Changing a nanobody against a bacteriocin immunity protein

The target is a bacteriocin immunity protein: MITLSGKDLIELLDFISPDRESDPEQLETEVSVIKMDKTFASGEGDIRPPGVYAYLTEYPDEGLYGPLGSAE

The starting nanobody, numbered sequentially rather than by an antibody scheme: QVQLVESGGGLVQAGDSLRLSCAASGRDFSNYAMAWFRQAPGKEREFVAAISMSGRTAYYADSVRGRFTISKDNAKNTVNLRMNSLKSEDTAIYYCAARQGGYVRRSVKPSSYDYWGQGTQVTVSS

Structure prediction before any mutation:
């Protein structure tokens, strides 16, 4: 189970549609959300903490965004 | 809230290679897609290359494809541009740029990027 706040939903919206004002088609982008229970390696030498992460469903190789709730 | 500083520019001869670096400071570098743009005198800033948050997906302007390679090191908070077979037409100020999120293939305009370095000059003489 993944529980998200309204702030998390806004953060996801900004992730999938950073240019939505000039390119509203970005709002049609599918996002996949996963929960990582332990520290993990997400790339060459890149260690990430536990948390809820997201990726673009059509472009998973572009990477994982997160953890949610860590942005100021 | 990422700060970007470019380095590695200089004067080189046509046919030479050069490697530009962009050091990023701030948090959550892994959440940023990165790009290089360039601006020649009297011209608008033009897209050169972009790389995804993971560093695994890259996109290039047609004018540099096959000659330039962008790479990203999330552990060292750096982005690099290796430029081979340089031409006089490559003379420009090169800028590192960043944004959160992942649409690199559609992010070819300067307005797609929120954070910019101050630039590094590359001059290619014949």
């Amino acid at each position: 189970m993944i529980t998200l706040s309204g702030k998390d939903l806004i953060e996801l919206l900004d992730f999938i549609s950073p240019d939505r004002e000039s390119d509203p088609e970005q709002l049609e982008t599918e996002v996949s959300v996963i929960k990582m229970d332990k520290t993990f390696a997400s790339g060459e030498g890149d260690i990430r903490p536990p948390g809820v992460y997201a990726y673009l469903t059509e472009y998973p190789d572009e990477g994982l965004y997160g953890p949610l709730g860590s942005a100021e | 809230q990422v700060q970007l500083v470019e380095s590695g520019g200089g004067l080189v001869q046509a046919g030479d290679s050069l490697r530009l670096s962009c050091a990023a400071s701030g948090r959550d570098f892994s959440n940023y897609a990165m790009a290089w743009f360039r601006q020649a005198p009297g011209k608008e800033r033009e897209f050169v290359a972009a790389i995804s948050m993971s560093g695994r997906t890259a996109y290039y302007a047609d004018s540099v494809r096959g000659r330039f390679t962008i790479s990203k090191d999330n552990a060292k908070n750096t982005v690099n541009l290796r430029m081979n077979s340089l031409k006089s037409e490559d003379t420009a100020i090169y800028y590192c740029a960043a944004r959160q999120g992942g649409y690199v293939r559609r992010s070819v305009k300067p307005s797609s990027y929120d954070y910019w370095g101050q630039g590094t000059q590359v001059t290619v003489s014949s």

Every structure and every shift in binding here is a computed prediction, not a measurement.

Is M53Y/Y103W/R105Y in the nanobody expected to enhance or reduce affinity?

Result: Expected to reduce it. In the starting design, our template, M53 of the CDR2 loop rests against target F15, G63, L64 and Y65. In CDR3, Y103 meets target Q26 and R105 meets target Y59. The candidate cannot be placed reliably, so crowding by the new rings is only a guess.

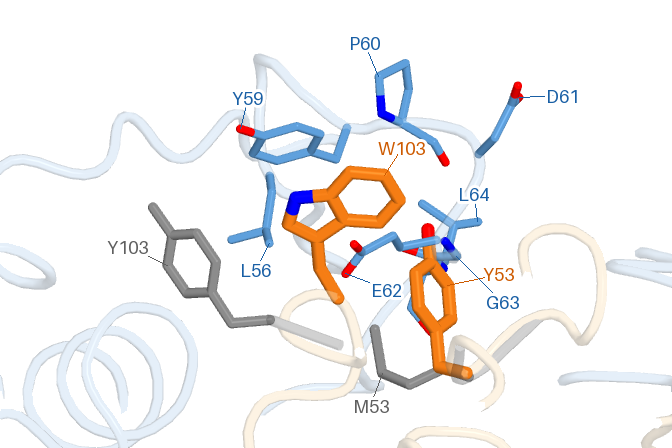
M53Y and Y103W laid onto the template's pose near target Y59 and E62, with old side chains gray, new ones orange and target residues blue. These views use one predicted model apiece and draw its polar contacts as dashes; the description keeps to bonds found in a majority of the models.

Is M53A/G102L/R105T predicted to undermine what the template already does well?

Result: Yes, severely. No dependable structure emerges. Alanine probably cannot fill the space methionine occupies, and leucine adds bulk where CDR3's G102 grazes target F15, L56 and E62.

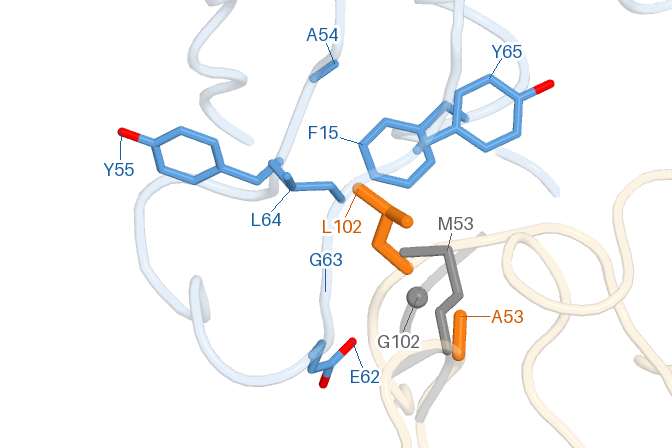
M53A and G102L laid onto the template's pose beside target F15, E62 and Y65.

Is the M53A/R105V/S112D candidate predicted to be the better binder?

Result: No, predicted far worse. Its position on the target is uncertain. Besides shortening M53, it removes a positive charge from CDR3 and puts a negative one near target D19, which may suit this acidic surface poorly.

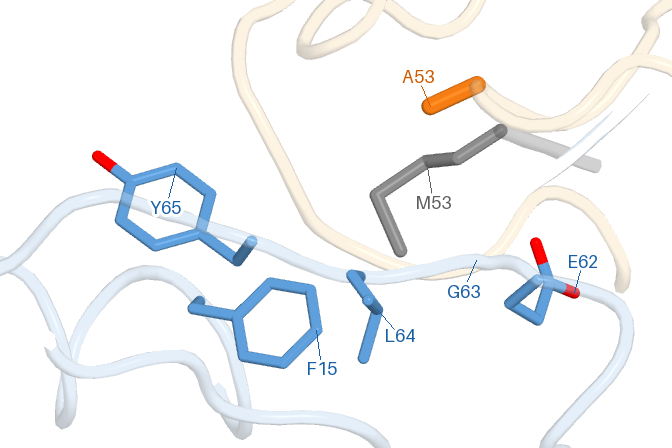
M53A with target F15, L64 and Y65.

Does D28V/T57I/V104I impair predicted binding?

Result: No, it improves predicted binding, and this becomes the template. Where T57 in CDR2 only brushes target D61 and E62, isoleucine packs against them, plausibly using the carbon portions of those acidic residues. Position 28 in CDR1 and position 104 in CDR3 stay marginal, and binder R27 loses its hydrogen bond to the backbone of target S70. The new packing is a possible explanation, though no change is tested alone.

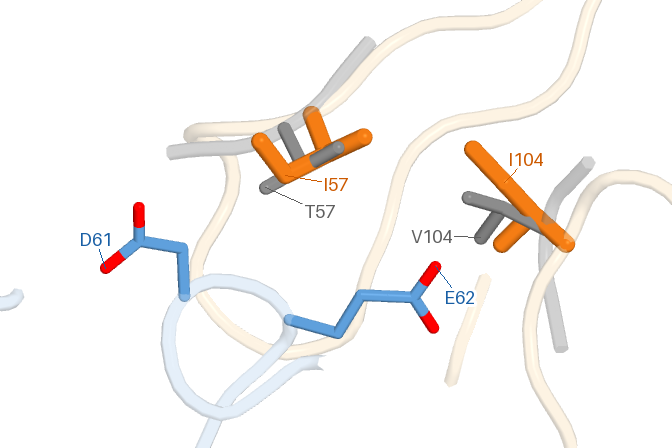
T57I and V104I with target D61 and E62.

Should we expect Y103F/S107N/S112G, all in CDR3, to enhance or reduce affinity?

Result: Expected to enhance it, so all three are carried forward. Without its hydroxyl, ring 103 lies against target Q26 and T29 as well as Y59. Position 107 still skims target D19, while G112 gives up serine's hydrogen bond to it. Elsewhere, binder R56 gains a salt bridge with target D61, although M53 leaves target Y65 and G102 loses a backbone bond to target F15. The gains presumably outweigh the losses.

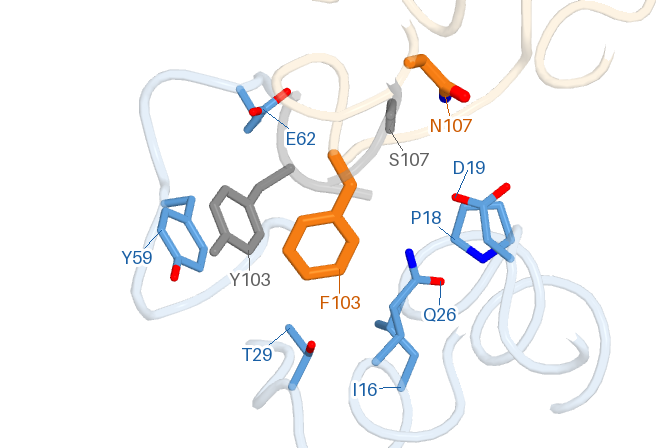
Y103F and S107N with target D19, Q26, T29 and Y59.

Is S54G/Q100F/F103Y expected to undermine the template's strengths?

Result: Yes, badly. In CDR2, G54 keeps a backbone hydrogen bond to target E62 but lacks serine's contacts with target E44 and D61. In CDR3, F100 trades a hydrogen bond to target Y65 for packing on target D14 and Y65, and Y103 finds no lasting contact. Binder S30 and N31 also lose hydrogen bonds to target D46 and R48. New contacts from binder S52 and R56 apparently cannot compensate.

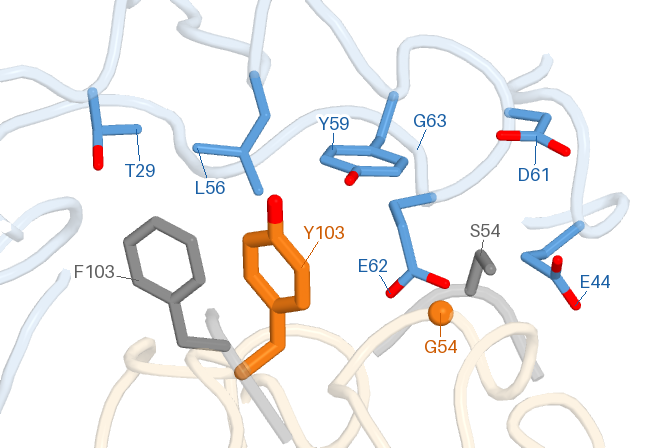
F103Y and S54G with target E44, Y59, D61 and E62.

Is Q100Y/G102L/F103Y predicted to make a better binder?

Result: No, predicted much worse. There is no trustworthy pose to inspect. The changes replace the glutamine that bonds to target Y65 and a glycine close to target F15, so they may disturb how CDR3 sits.

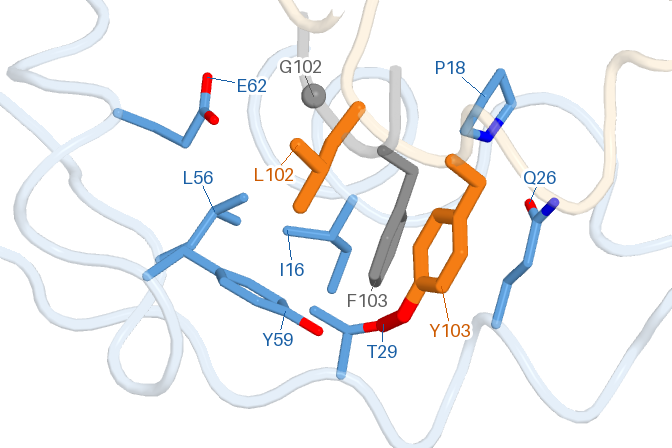
F103Y and G102L with target P18, Q26 and Y59.

Does V28R/N31Q/I104L impair modelled binding?

Result: Yes, heavily. In the template, N31 of CDR1 hydrogen-bonds to target R48 and the G66 backbone while resting on target Y65. Glutamine may be too long for that arrangement, and R28 could repel target R48, but the candidate's placement is too uncertain to tell.

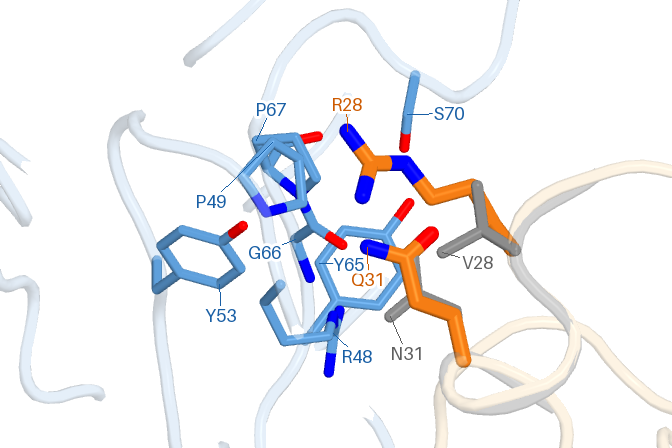
N31Q and V28R laid onto the template's pose near target R48, Y65 and G66.

Is R56G/I104S/K109P expected to raise or lower affinity?

Result: Expected to lower it sharply. Glycine at 56 in CDR2 forfeits the salt bridge with target D61 and a hydrogen bond to the target G43 backbone. Binder S54 and N74 also let go of target E44. Contacts at 104 and 109 hardly alter, although proline could constrain CDR3.

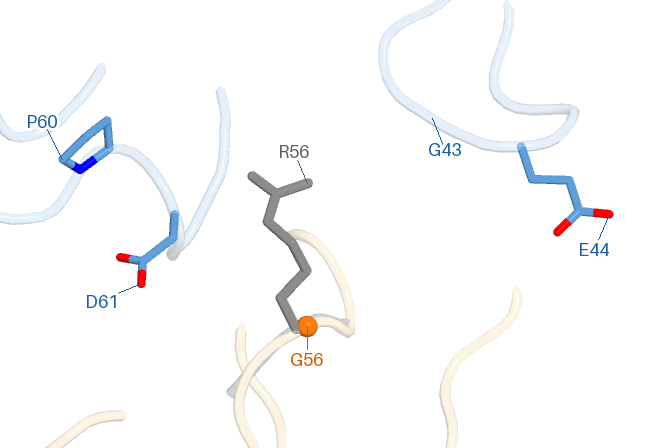
R56G with target G43, E44 and D61.

Is V28D/F103Y/D114K predicted to undermine what the template does well?

Result: No, it is predicted to build on it, and becomes the template. Positions 28 and 103 return to their starting residues. Neither D28 nor CDR3's K114 holds the target, and Y103 keeps only target Y59. Elsewhere, M53 regains target Y65, and S54 and I57 add contacts with target E62, while M53 stops packing there and binder S30 loses its hydrogen bonds. These contacts do not clearly explain the gain.

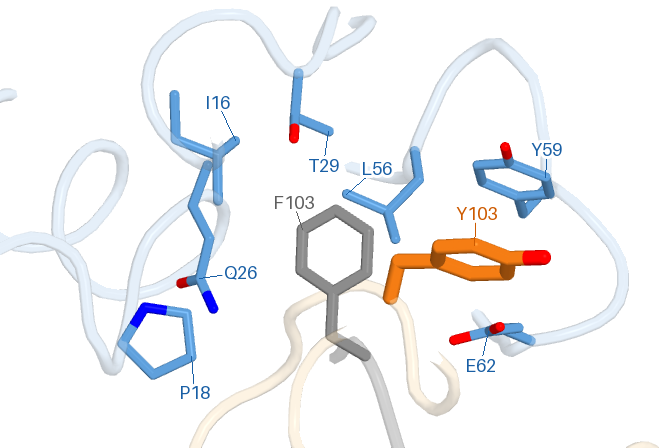
F103Y with target Q26, T29 and Y59.

Is the N31S/G101F/I104Y candidate predicted to bind better?

Result: No, predicted far worse. No convincing arrangement is found. Serine may fall short of N31's partners, while large rings may not fit at G101, near target F15 and P18, or at I104, which now packs against target E62 and bonds to it through its own backbone.

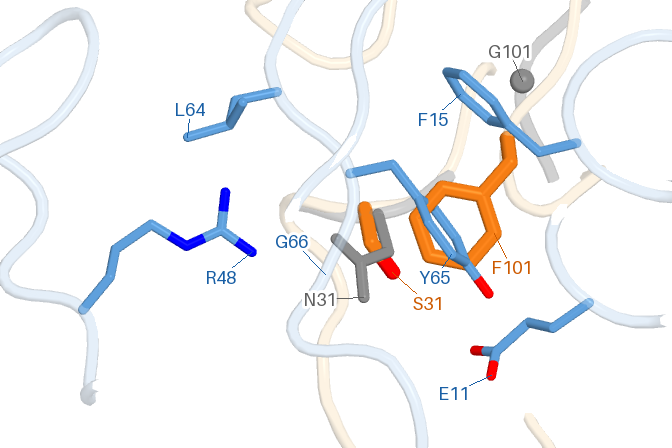
N31S and G101F laid onto the template's pose by target F15, R48 and Y65.

Is S52H/R99L/G112H expected to impair binding?

Result: Yes, greatly. S52 in CDR2 sits against target E62, where histidine may be too bulky. R99 and G112 in CDR3 only graze the target, though losing arginine's charge could matter. Without a reliable pose, the cause stays open.

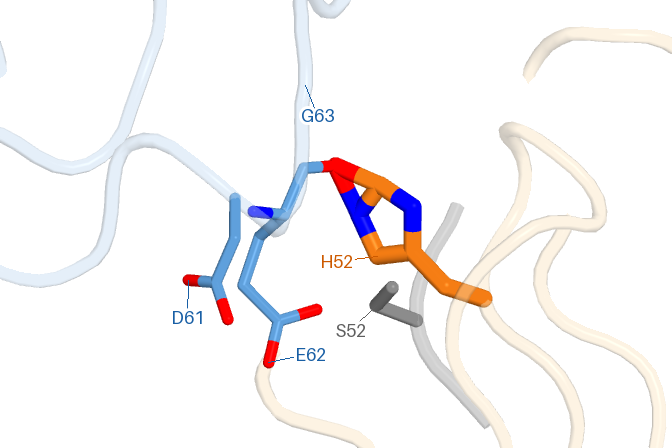
S52H with target D61, E62 and G63.

Is S52N/S54F/I57N expected to be affinity-enhancing or affinity-reducing?

Result: Expected to be strongly reducing. F54 spreads over target D61 through L64, and N52 bonds to the target D61 backbone. But serine's side-chain hydrogen bonds at 54 vanish, as does the packing at 57. In CDR3, I104 loses its bond to target E62, and R106 and N107 lose theirs to target Q26. Added contact in one loop seems to come at another's expense.

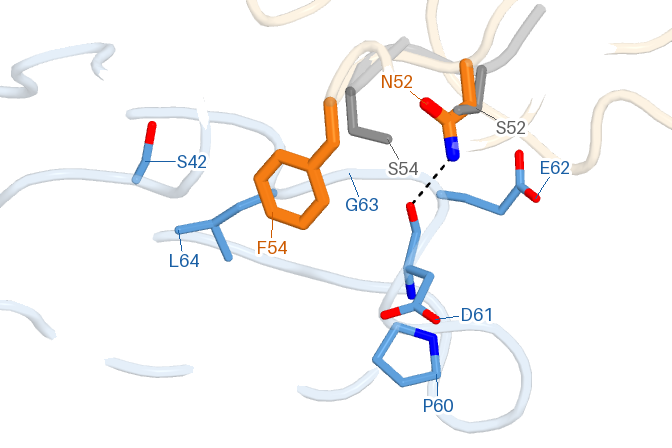
S54F and S52N with target D61, E62, G63 and L64.

Does I57V/Q100L/G112A undermine the template's predicted binding?

Result: Yes, by a wide margin. Valine preserves the packing on target D61 and E62. Leucine still lies on target Y65 but lacks glutamine's amide for hydrogen bonding. Farther along CDR3, R106 loses its bond to target Q26, and K109 and S111 lose theirs to target S22. These polar losses may outweigh the contacts gained by binder S30 and M53.

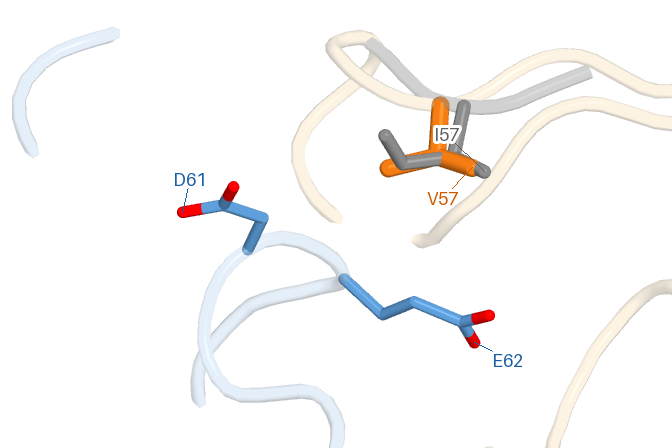
I57V with target D61 and E62.

Is I57G/Y103A/R106K predicted to give the better binder?

Result: No, predicted much worse. G57 has no side chain to lay on target D61 and E62, although A103 still reaches target Y59. In CDR3, R106 forms salt bridges with target D23 and E25, whereas K106 merely brushes target Y59, and nearby hydrogen bonds disappear too. Charge alone may not replace arginine's reach and broad bonding group.

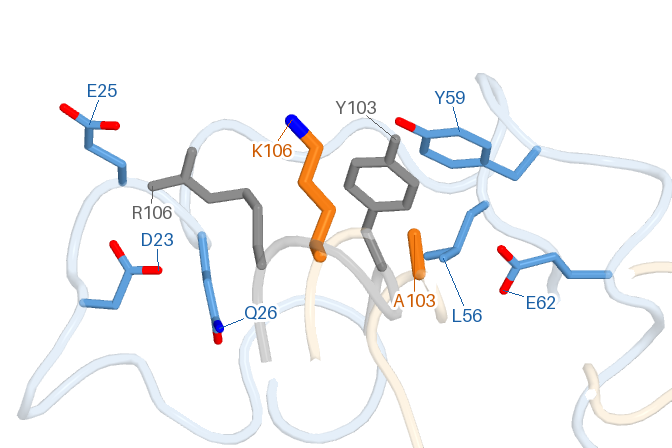
Y103A and R106K with target D23, E25 and Y59.

Does S54T/G101R/G112S impair computed binding?

Result: Yes, severely. The candidate settles into no credible pose. Threonine keeps a hydroxyl, but its methyl could crowd the backbone of target D61 and E62, and arginine may lack room at 101.

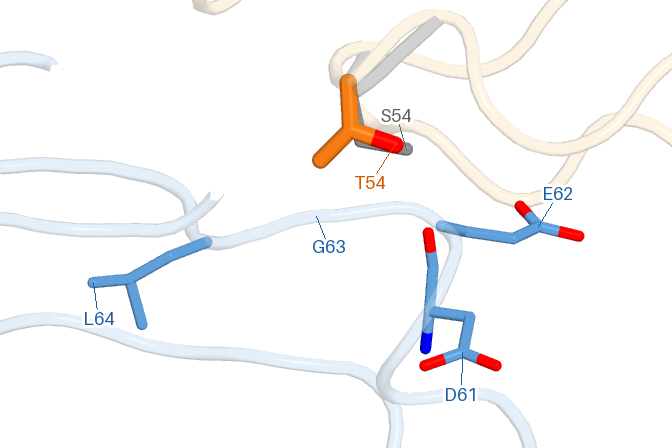
S54T laid onto the template's pose beside target D61 and E62.

Should S30E/N31A/S111R be expected to raise or lower affinity?

Result: Expected to lower it greatly. With no secure structure, we reason from the template. Alanine cannot make N31's side-chain hydrogen bonds, and E30 brings negative charge near target D46. Arginine may overshoot the spot where CDR3's S111 bonds to target D19 and S22.

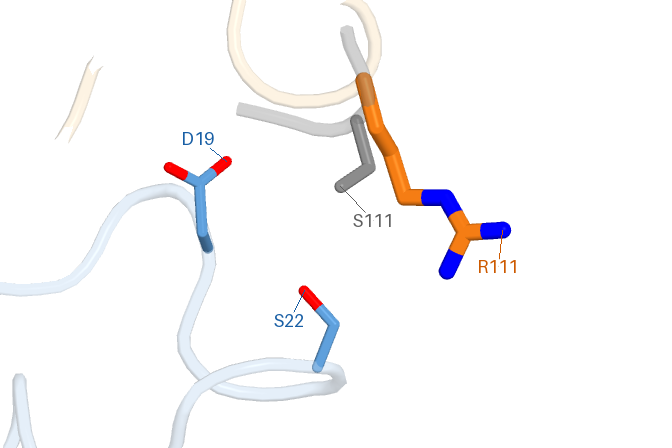
S111R with target D19 and S22.

Is M53A/S54G/Q100Y predicted to undermine the template's hold?

Result: Yes, substantially. Its placement is unresolved, but trimming 53 and 54 removes a hydrophobic side chain and a bonding hydroxyl together. Tyrosine may also fail to reproduce Q100's fit against target Y65.

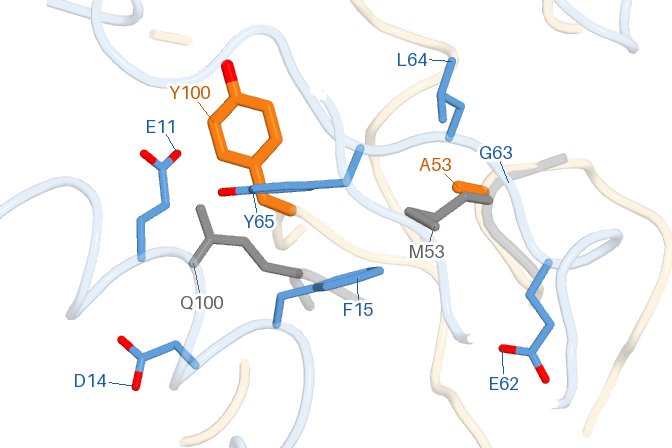
M53A and Q100Y with target F15, G63 and Y65.

Is the M53A/S54G/S111G candidate predicted to be the better binder?

Result: No, predicted far worse. Again no pose can be trusted. The same CDR2 trimming fares badly with Q100 intact, though the loss of S111's hydroxyl, which bonds to target D19 and S22, may share the blame.

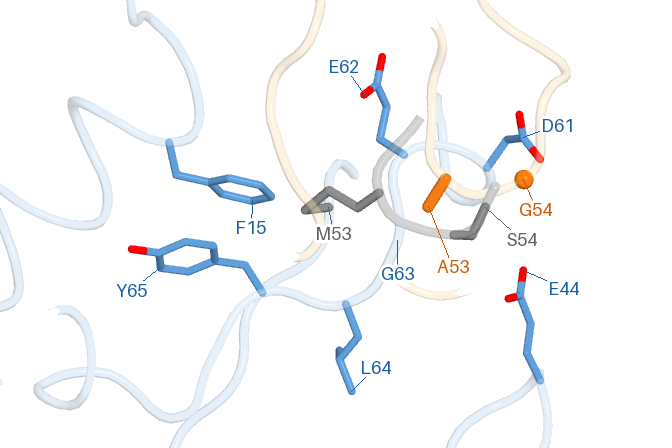
M53A and S54G with target F15, D61, E62 and Y65.

The best design overall is the template left by V28D/F103Y/D114K. It differs from the start by T57I/V104I/S107N/S112G/D114K and is predicted to bind far better, with moderate confidence in its modelled interface.

Its sequence: QVQLVESGGGLVQAGDSLRLSCAASGRDFSNYAMAWFRQAPGKEREFVAAISMSGRIAYYADSVRGRFTISKDNAKNTVNLRMNSLKSEDTAIYYCAARQGGYIRRNVKPSGYKYWGQGTQVTVSS

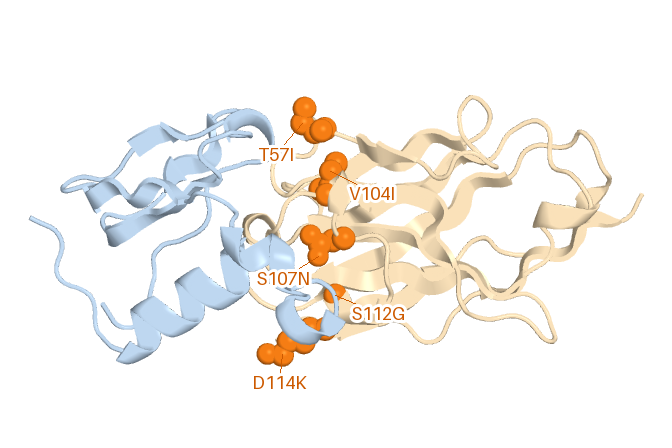
The final complex, with the target pale blue, the binder pale orange and side chains that differ from the start as orange spheres.

So what does this target want? Because changes always come in groups, preferences at single positions are inferences. Along target D61 to G66, the predictions favor a closely fitted CDR2: small serines at binder 52 and 54, flexible hydrophobic methionine at 53 against target F15 and Y65, arginine at 56, and branched isoleucine at 57. They also favor amides at binder N31 and Q100, which combine packing with hydrogen bonds around target R48, Y65 and G66.

In CDR3, the predictions favor glycines at 101 and 102, an aromatic ring at 103 against target Y59, whether tyrosine or phenylalanine, and isoleucine at 104 beside target E62. For the acidic target stretch from D19 to Q26, they favor arginine at 106, supported by polar N107, K109 and S111. They disfavor combinations that strip CDR2 of its side chains, enlarge the small residues at 52, 54, 101 or 102, replace N31, or exchange well-placed hydrogen bonds for extra bulk.